Target: lysozyme from Burkholderiales.

Target sequence: MATSAVHSNPNANLSLSNEARRSMRNQREGTIRGYYNDGHGSRGHCTYGIGILVHRGPCTAEELRRPLTSAQIEASFASAIREAERAVRNNVTHQQLTQAQFDALVSYAFNTGARGARETFQRVDRGDLQGAANTIMSNTYSRQHGRRVFMPGLVQRRREESAPFREAR

Starting minibinder: MVENMSKEELEEKREELDDELVDTMSRIIAKVYLGNSNITKELLEILRILEEAKEVAEEMKKRGIPVDGEIGKQLKQFIEAIQ

Predicted structure:
Amino acid sequence: MATSAVHSNPNANLSLSNEARRSMRNQREGTIRGYYNDGHGSRGHCTYGIGILVHRGPCTAEELRRPLTSAQIEASFASAIREAERAVRNNVTHQQLTQAQFDALVSYAFNTGARGARETFQRVDRGDLQGAANTIMSNTYSRQHGRRVFMPGLVQRRREESAPFREAR
Amino acid sequence: MVENMSKEELEEKREELDDELVDTMSRIIAKVYLGNSNITKELLEILRILEEAKEVAEEMKKRGIPVDGEIGKQLKQFIEAIQ
Repeated sequence: MATSAVHSNPNANLSLSNEARRSMRNQREGTIRGYYNDGHGSRGHCTYGIGILVHRGPCTAEELRRPLTSAQIEASFASAIREAERAVRNNVTHQQLTQAQFDALVSYAFNTGARGARETFQRVDRGDLQGAANTIMSNTYSRQHGRRVFMPGLVQRRREESAPFREAR
Repeated sequence: MVENMSKEELEEKREELDDELVDTMSRIIAKVYLGNSNITKELLEILRILEEAKEVAEEMKKRGIPVDGEIGKQLKQFIEAIQ
């Protein structure tokens, strides 16, 4: 119980539900990035997933060809979920979310990234739930080679993610 | 007038129309799923986009400039998605 939590992180006690985690793992996992060199203008370090360090210094050629193990896939998935959870908690600070709303925003941010979810976060944070639902439901495309490409496979996902923000009438 | 556009302008116009098409289709989907059936404006916008895209494509073909099939492909995927 927080006795002085005014304007602190009101959603700090929320985590992705087990039901939503299972659903995301089974259908919304997306492509887990394999081995790569994390380059920032140097040779970088051998890495996989969303930046999980394997060792300092570049990957070997064999490592770059190596498929991820089940454990690495699960670690990458868990790390990406934690990052999406942080994004939700850090960007929705003026509204208390329901569990369903939190799960939906985590799923959305997991797919779009925190930057891609920024408009939705802002609308939720100011109580504009219908606007947030519209923003989520409208995002049924991806950018490929500088173009917008309609992604029919996102339609059902966006419907599910927008549902906790829709209200009857 | 498409006759007066450079190759680069024709190609850029195709990309703009493609982005407009995707945006308009996404708005239709959002409206329908959120209970707003007033999509006449969006449907008319799609018709305008397709007419303009046809005009640009015909000029590009006349000049021997390659025309990709992205607009048609995305429209087909959209139609399949709303069935």

All structures and effects on binding described here were computed rather than measured.

## Candidate 1

E15K/D23N/S26P changed the starting binder's first helix. Glu15 had rested against target Arg147, Asp23 had formed a salt bridge with target Arg148, and Ser26 had hydrogen-bonded to target Thr140. Predicted binding was much weaker, and the start remained the current lead. No reliable bound structure emerged. Removing acids beside arginines may have hurt, as may proline at this point in the helix.

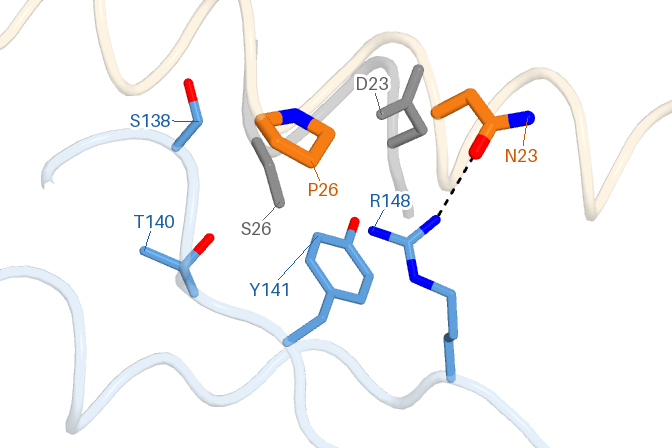
S26P and D23N near target Ser138, Thr140, Tyr141 and Arg148, with old side chains gray, new ones orange and target residues blue. These views use one predicted model apiece and draw its polar contacts as dashes; the description keeps to bonds found in a majority of the models.

## Candidate 2

D23F/Y33F/E70F introduced three phenylalanines. Binder Asp23 had paired with target Arg148, Tyr33 had lain against target Met137, Val155 and Arg159, and Glu70 had grazed target Arg147. This candidate was expected to be a stronger binder and became the current lead.

Phe33 kept the tyrosine's partners, while Phe23 and Phe70 rested on target Arg148 and Arg147, respectively. Binder Asp19 gained a salt bridge to target Arg143. Aromatic rings can lie along arginine side chains, which may have helped.

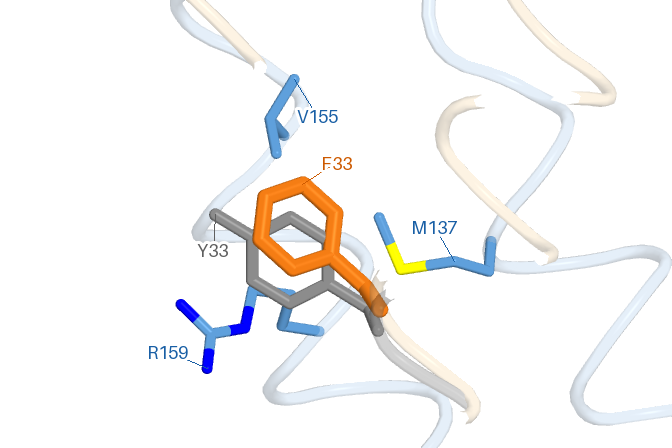
Y33F beside target Met137, Val155 and Arg159.

## Candidate 3

Before D18E/D19T/F78I, binder Asp18 had paired with target Arg147, Asp19 had engaged target Arg143 and Arg148, and Phe78 had brushed target Phe150. The swaps left predicted binding far weaker than the current lead's. The binder could not be placed with confidence, perhaps because threonine lacks the charge behind Asp19's polar network.

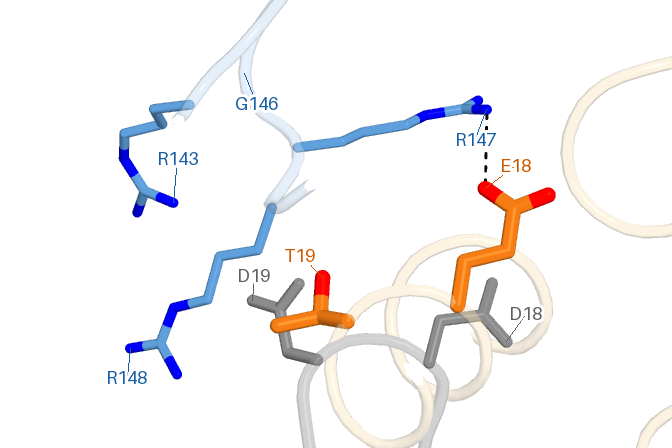
D19T and D18E near target Arg143, Arg147 and Arg148.

## Candidate 4

V22L/I29V/D68K altered the first helix and a loop. Binder Val22 had nestled against target Tyr141, Arg148 and Phe150, Ile29 had touched target Phe150 and Val155, and Asp68 had been salt-bridged to target Arg147. A much weaker binder was expected. Without a dependable complex, the cause stayed open: reshaped hydrophobic side chains may have fitted poorly, or lysine may have repelled the arginine.

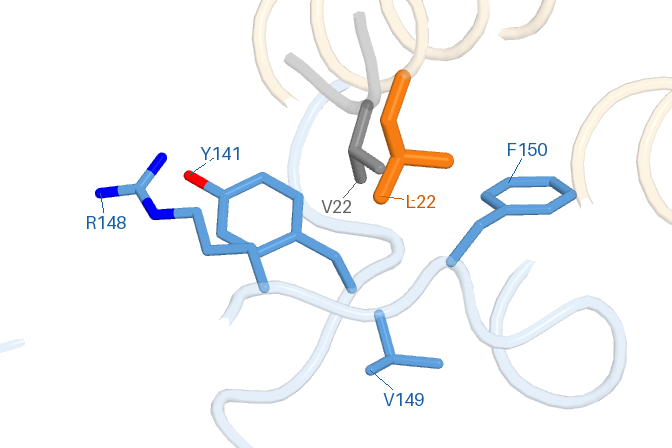
V22L among target Tyr141, Arg148 and Phe150.

## Candidate 5

F23Q/A30F/F33D replaced binder Phe23, which lay on target Arg148; Ala30, on target Met137 and Ser138; and Phe33, on target Met137, Val155 and Arg159. Predicted binding became much weaker.

Gln23 hydrogen-bonded to target Arg148, and Asp33 paired with target Arg159 but left Val155. Phe30 touched target Asn134 and Met137, losing Ser138. Binder Asp19 also lost polar contacts. The new bonds probably could not offset poorer packing.

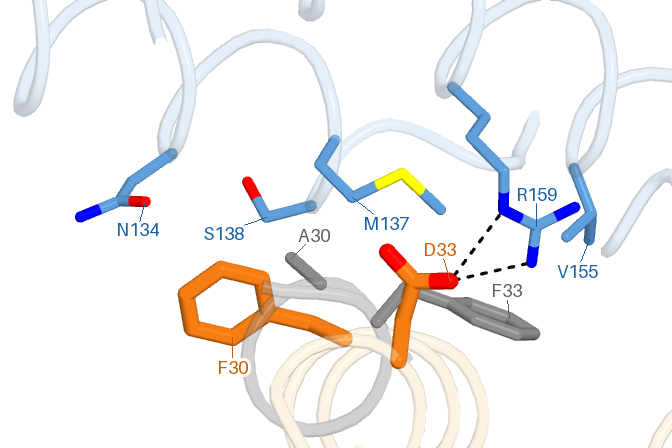
F33D and A30F near target Asn134, Met137, Ser138, Val155 and Arg159.

## Candidate 6

D19E/F23E/L34F involved binder Asp19 and Phe23, both touching target Arg148, and Leu34, which met target Asn134, Met137 and Arg166. Predicted binding was about the same, so the current lead stayed.

Both glutamates formed salt bridges with target Arg148, and Glu19 kept the one to target Arg143 but lost the backbone hydrogen bonds. Phe34 additionally reached target Ala133. Gains and losses may have cancelled.

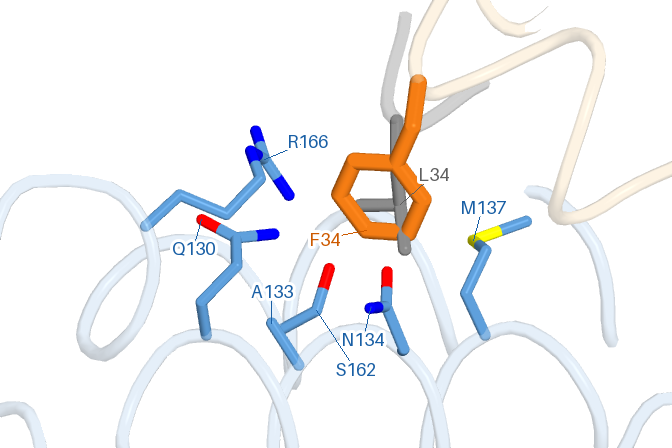
L34F beside target Ala133, Asn134, Met137 and Arg166.

## Candidate 7

I29E put an acid where the binder's isoleucine had leaned on target Phe150 and Val155. This single swap made predicted binding far weaker. Glu29 still touched target Val155 and formed a salt bridge with Arg159, but lost Phe150, and neighbouring binder residues shed contacts too. A charge pair apparently could not replace hydrophobic packing here.

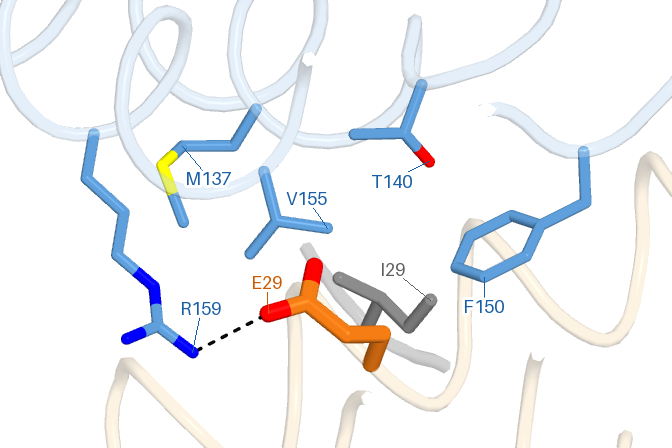
I29E among target Phe150, Val155 and Arg159.

## Candidate 8

S26N/I29Q/A30H placed larger polar groups along the first helix. Binder Ser26 had contacted target Thr140 and Tyr141, Ile29 target Phe150 and Val155, and Ala30 target Met137 and Ser138. The candidate was expected to be a much weaker binder. No trustworthy arrangement was found, though losing hydrophobic Ile29 was a plausible cause, given candidate 7.

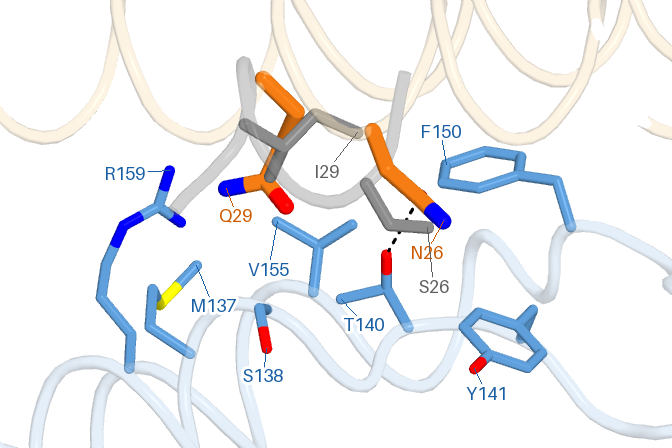
S26N and I29Q near target Thr140, Tyr141, Phe150 and Val155.

## Candidate 9

S26E/A30T/F70I removed binder Ser26's hydrogen bond to target Thr140, enlarged Ala30 beside target Met137 and Ser138, and took Phe70's ring off target Arg147. Predicted binding came out far weaker. The modelled complex was too uncertain to read, but glutamate and branched threonine may have fitted badly where the helix approached the target closely.

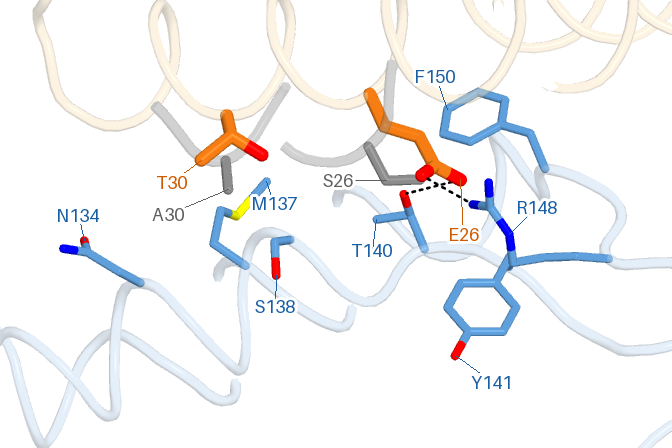
S26E and A30T near target Met137, Ser138, Thr140 and Tyr141.

## Candidate 10

A81V enlarged an alanine in the binder's third helix that had touched target Phe150. Predicted binding was stronger, and this became the current lead, carrying candidate 2's swaps. Val81 reached target Pro152 and Val155 as well as Phe150, and binder Phe70 picked up target Val149. The extra methyl groups likely filled spare room on this hydrophobic patch.

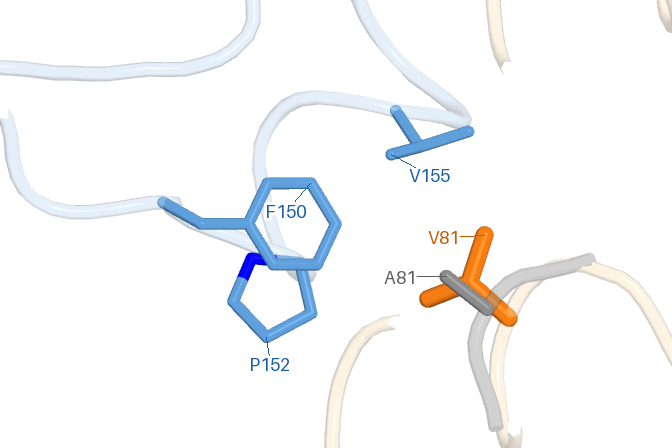
A81V beside target Phe150, Pro152 and Val155.

## Candidate 11

D19S/L34K/Q74E changed three charges. Binder Asp19 had paired with target Arg143 and Arg148, Leu34 had met target Asn134, Met137 and Arg166, and Gln74 had hydrogen-bonded to target Phe150's backbone. The result was expected to be a far weaker binder than the current lead.

Its placement was unreliable, so the reasons were tentative. Serine cannot form salt bridges, lysine might repel target Arg166, and glutamate lacks glutamine's hydrogen-bond donor.

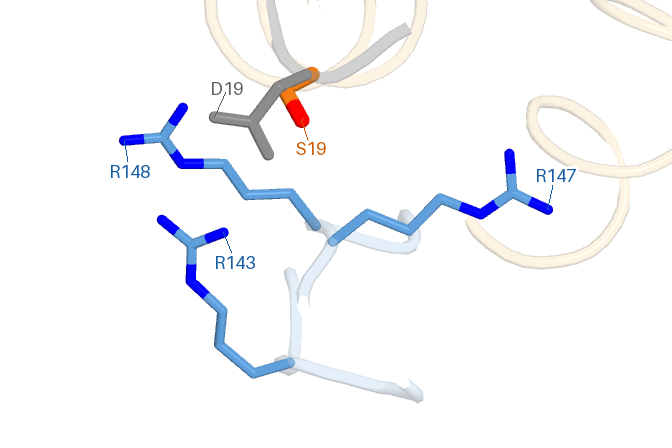
D19S, laid onto the earlier design's pose, near target Arg143, Arg147 and Arg148.

## Candidate 12

F23D restored the binder's original aspartate where phenylalanine had rested on target Arg148. Predicted binding was weaker. The salt bridge returned, but binder Asp19 lost a backbone hydrogen bond to target Arg148, Ser26 left target Tyr141, and Phe70 left target Val149. The ring seemed to support the surrounding interface better than the short acid did.

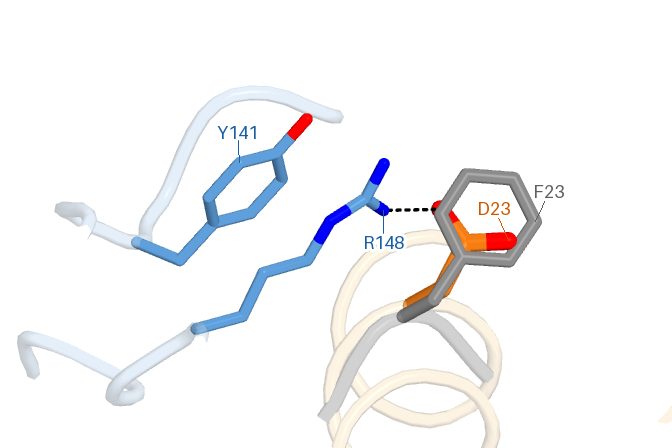
F23D beside target Tyr141 and Arg148.

## Candidate 13

F70V/Q74F/Q77I reworked the third helix. Binder Phe70 had covered target Arg147 and Val149, Gln74 had bonded to target Phe150's backbone, and Gln77 had touched target Phe150 and Pro152. Much weaker binding was predicted, with no convincing bound structure. Phenylalanine cannot make Gln74's side-chain hydrogen bond, which may have contributed.

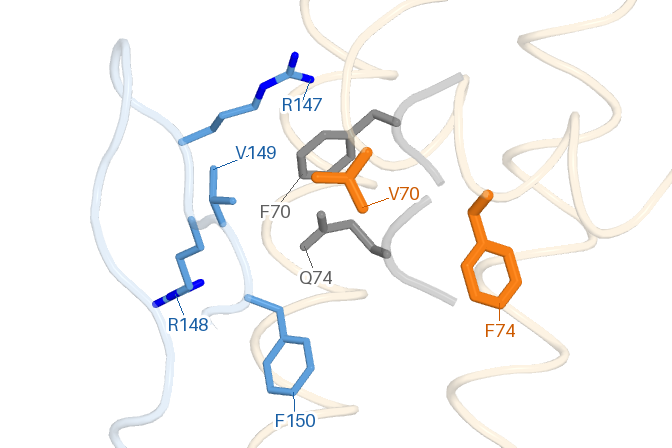
F70V and Q74F, laid onto the earlier design's pose, near target Arg147, Val149 and Phe150.

## Candidate 14

F23I/A30L/F70N exchanged the binder rings lying on target Arg148, Arg147 and Val149, along with Ala30 next to target Met137 and Ser138. This candidate was expected to be a weaker binder. Ile23 stayed on target Arg148, Leu30 traded target Ser138 for Asn134, and Asn70 made no lasting contact. Leucine's bulk or the loss of Phe23 may have disturbed the fit.

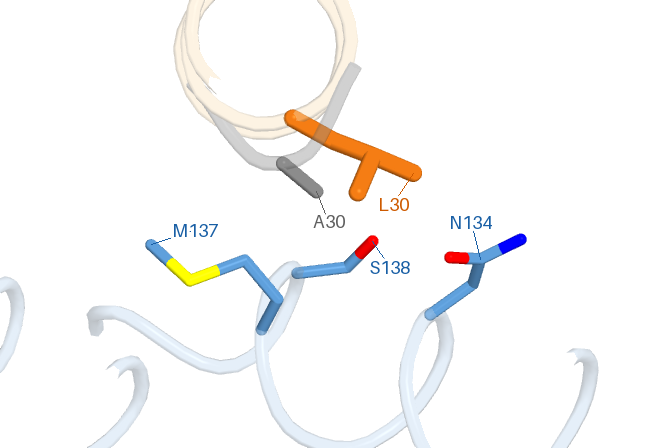
A30L beside target Asn134, Met137 and Ser138.

## Candidate 15

A30W put the largest side chain where the binder's alanine had met target Met137 and Ser138. Predicted binding was far weaker. Trp30 kept both partners and added target Asn134, but binder Leu34 lost target Asn134 and Arg166. The bulky ring probably propped the end of the helix away from the surface.

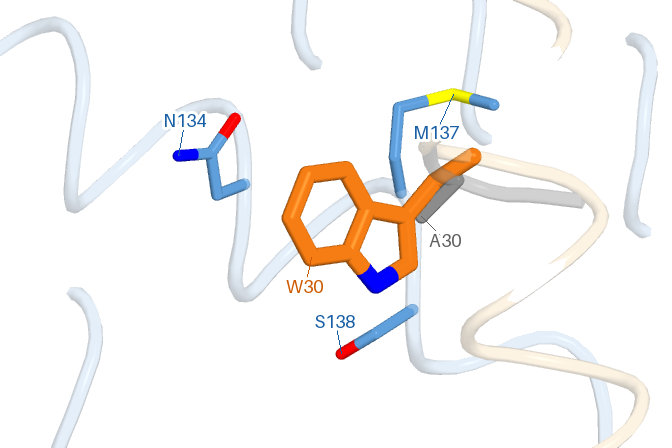
A30W beside target Asn134, Met137 and Ser138.

## Candidate 16

M25V/I29N/Q77R changed binder residues surrounding target Phe150. Ile29 had also touched target Val155, and Gln77 target Pro152. A much weaker binder was predicted. Val25 and Arg77 kept their positions' partners, and Arg77 added a hydrogen bond to target Phe150's backbone, but Asn29 only skimmed the surface. Lost packing at binder position 29 was again a likely cause.

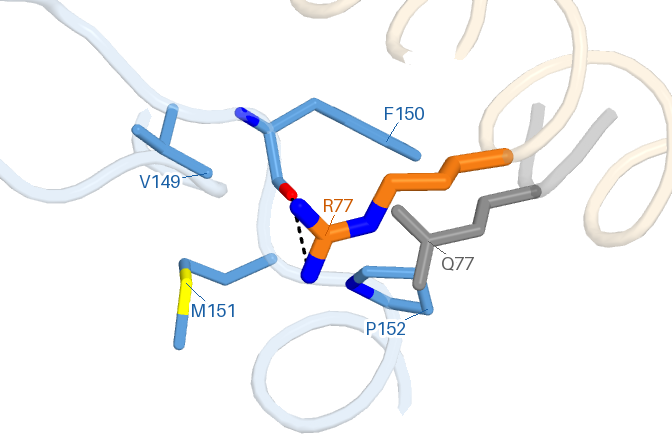
Q77R near target Val149, Phe150, Met151 and Pro152.

## Candidate 17

M25F/A30P/F70E replaced binder Met25 on target Phe150, Ala30 on target Met137 and Ser138, and Phe70 on target Arg147 and Val149. Predicted binding was stronger, making this the current lead.

Phe25 and Pro30 kept the same partners, while Glu70 had no stable contact. Binder Ile29 gained target Met137 and Thr140, and Leu34 gained target Ala133, although binder Asp19 and Ser26 lost polar bonds. Aromatic packing by Phe25 or a closer fit around compact Pro30 may have outweighed those losses, but no swap was tested alone.

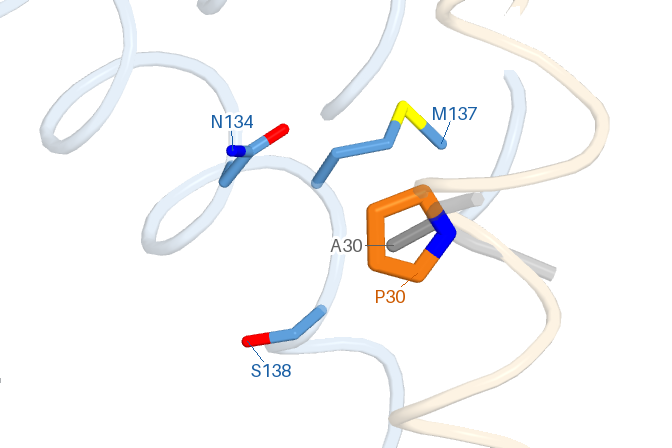
A30P beside target Asn134, Met137 and Ser138.

## What the predictions favored

Candidate 17 was the best overall, with predicted binding far stronger than the start's. It carried D23F/M25F/A30P/Y33F/A81V, with position 70 back at its original glutamate.

Final sequence: MVENMSKEELEEKREELDDELVFTFSRIIPKVFLGNSNITKELLEILRILEEAKEVAEEMKKRGIPVDGEIGKQLKQFIEVIQ

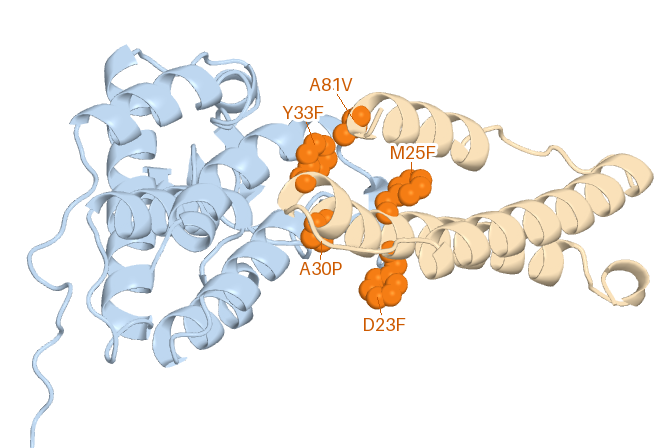
The final complex, with the target pale blue, the binder pale orange and side chains that differ from the start as orange spheres.

The predictions favored hydrophobic coverage of target Met137, Phe150, Pro152 and Val155. Single swaps supported binder Ile29 over glutamate and Val81 over alanine. Binder Val22, Phe25, Phe33 and Leu34 extended that surface, though their separate contributions were untested.

Around target Arg147 and Arg148, the preferred binder combined acids at positions 18 and 19 with phenylalanine at 23. It also kept a small serine at 26, compact alanine or proline at 30, and glutamine at 74 to bond with the target backbone. A ring at binder position 70 was dispensable.

The predictions argued most clearly against polar or charged side chains at binder position 29, bulky ones at 30, and giving up hydrophobic packing merely to gain a salt bridge.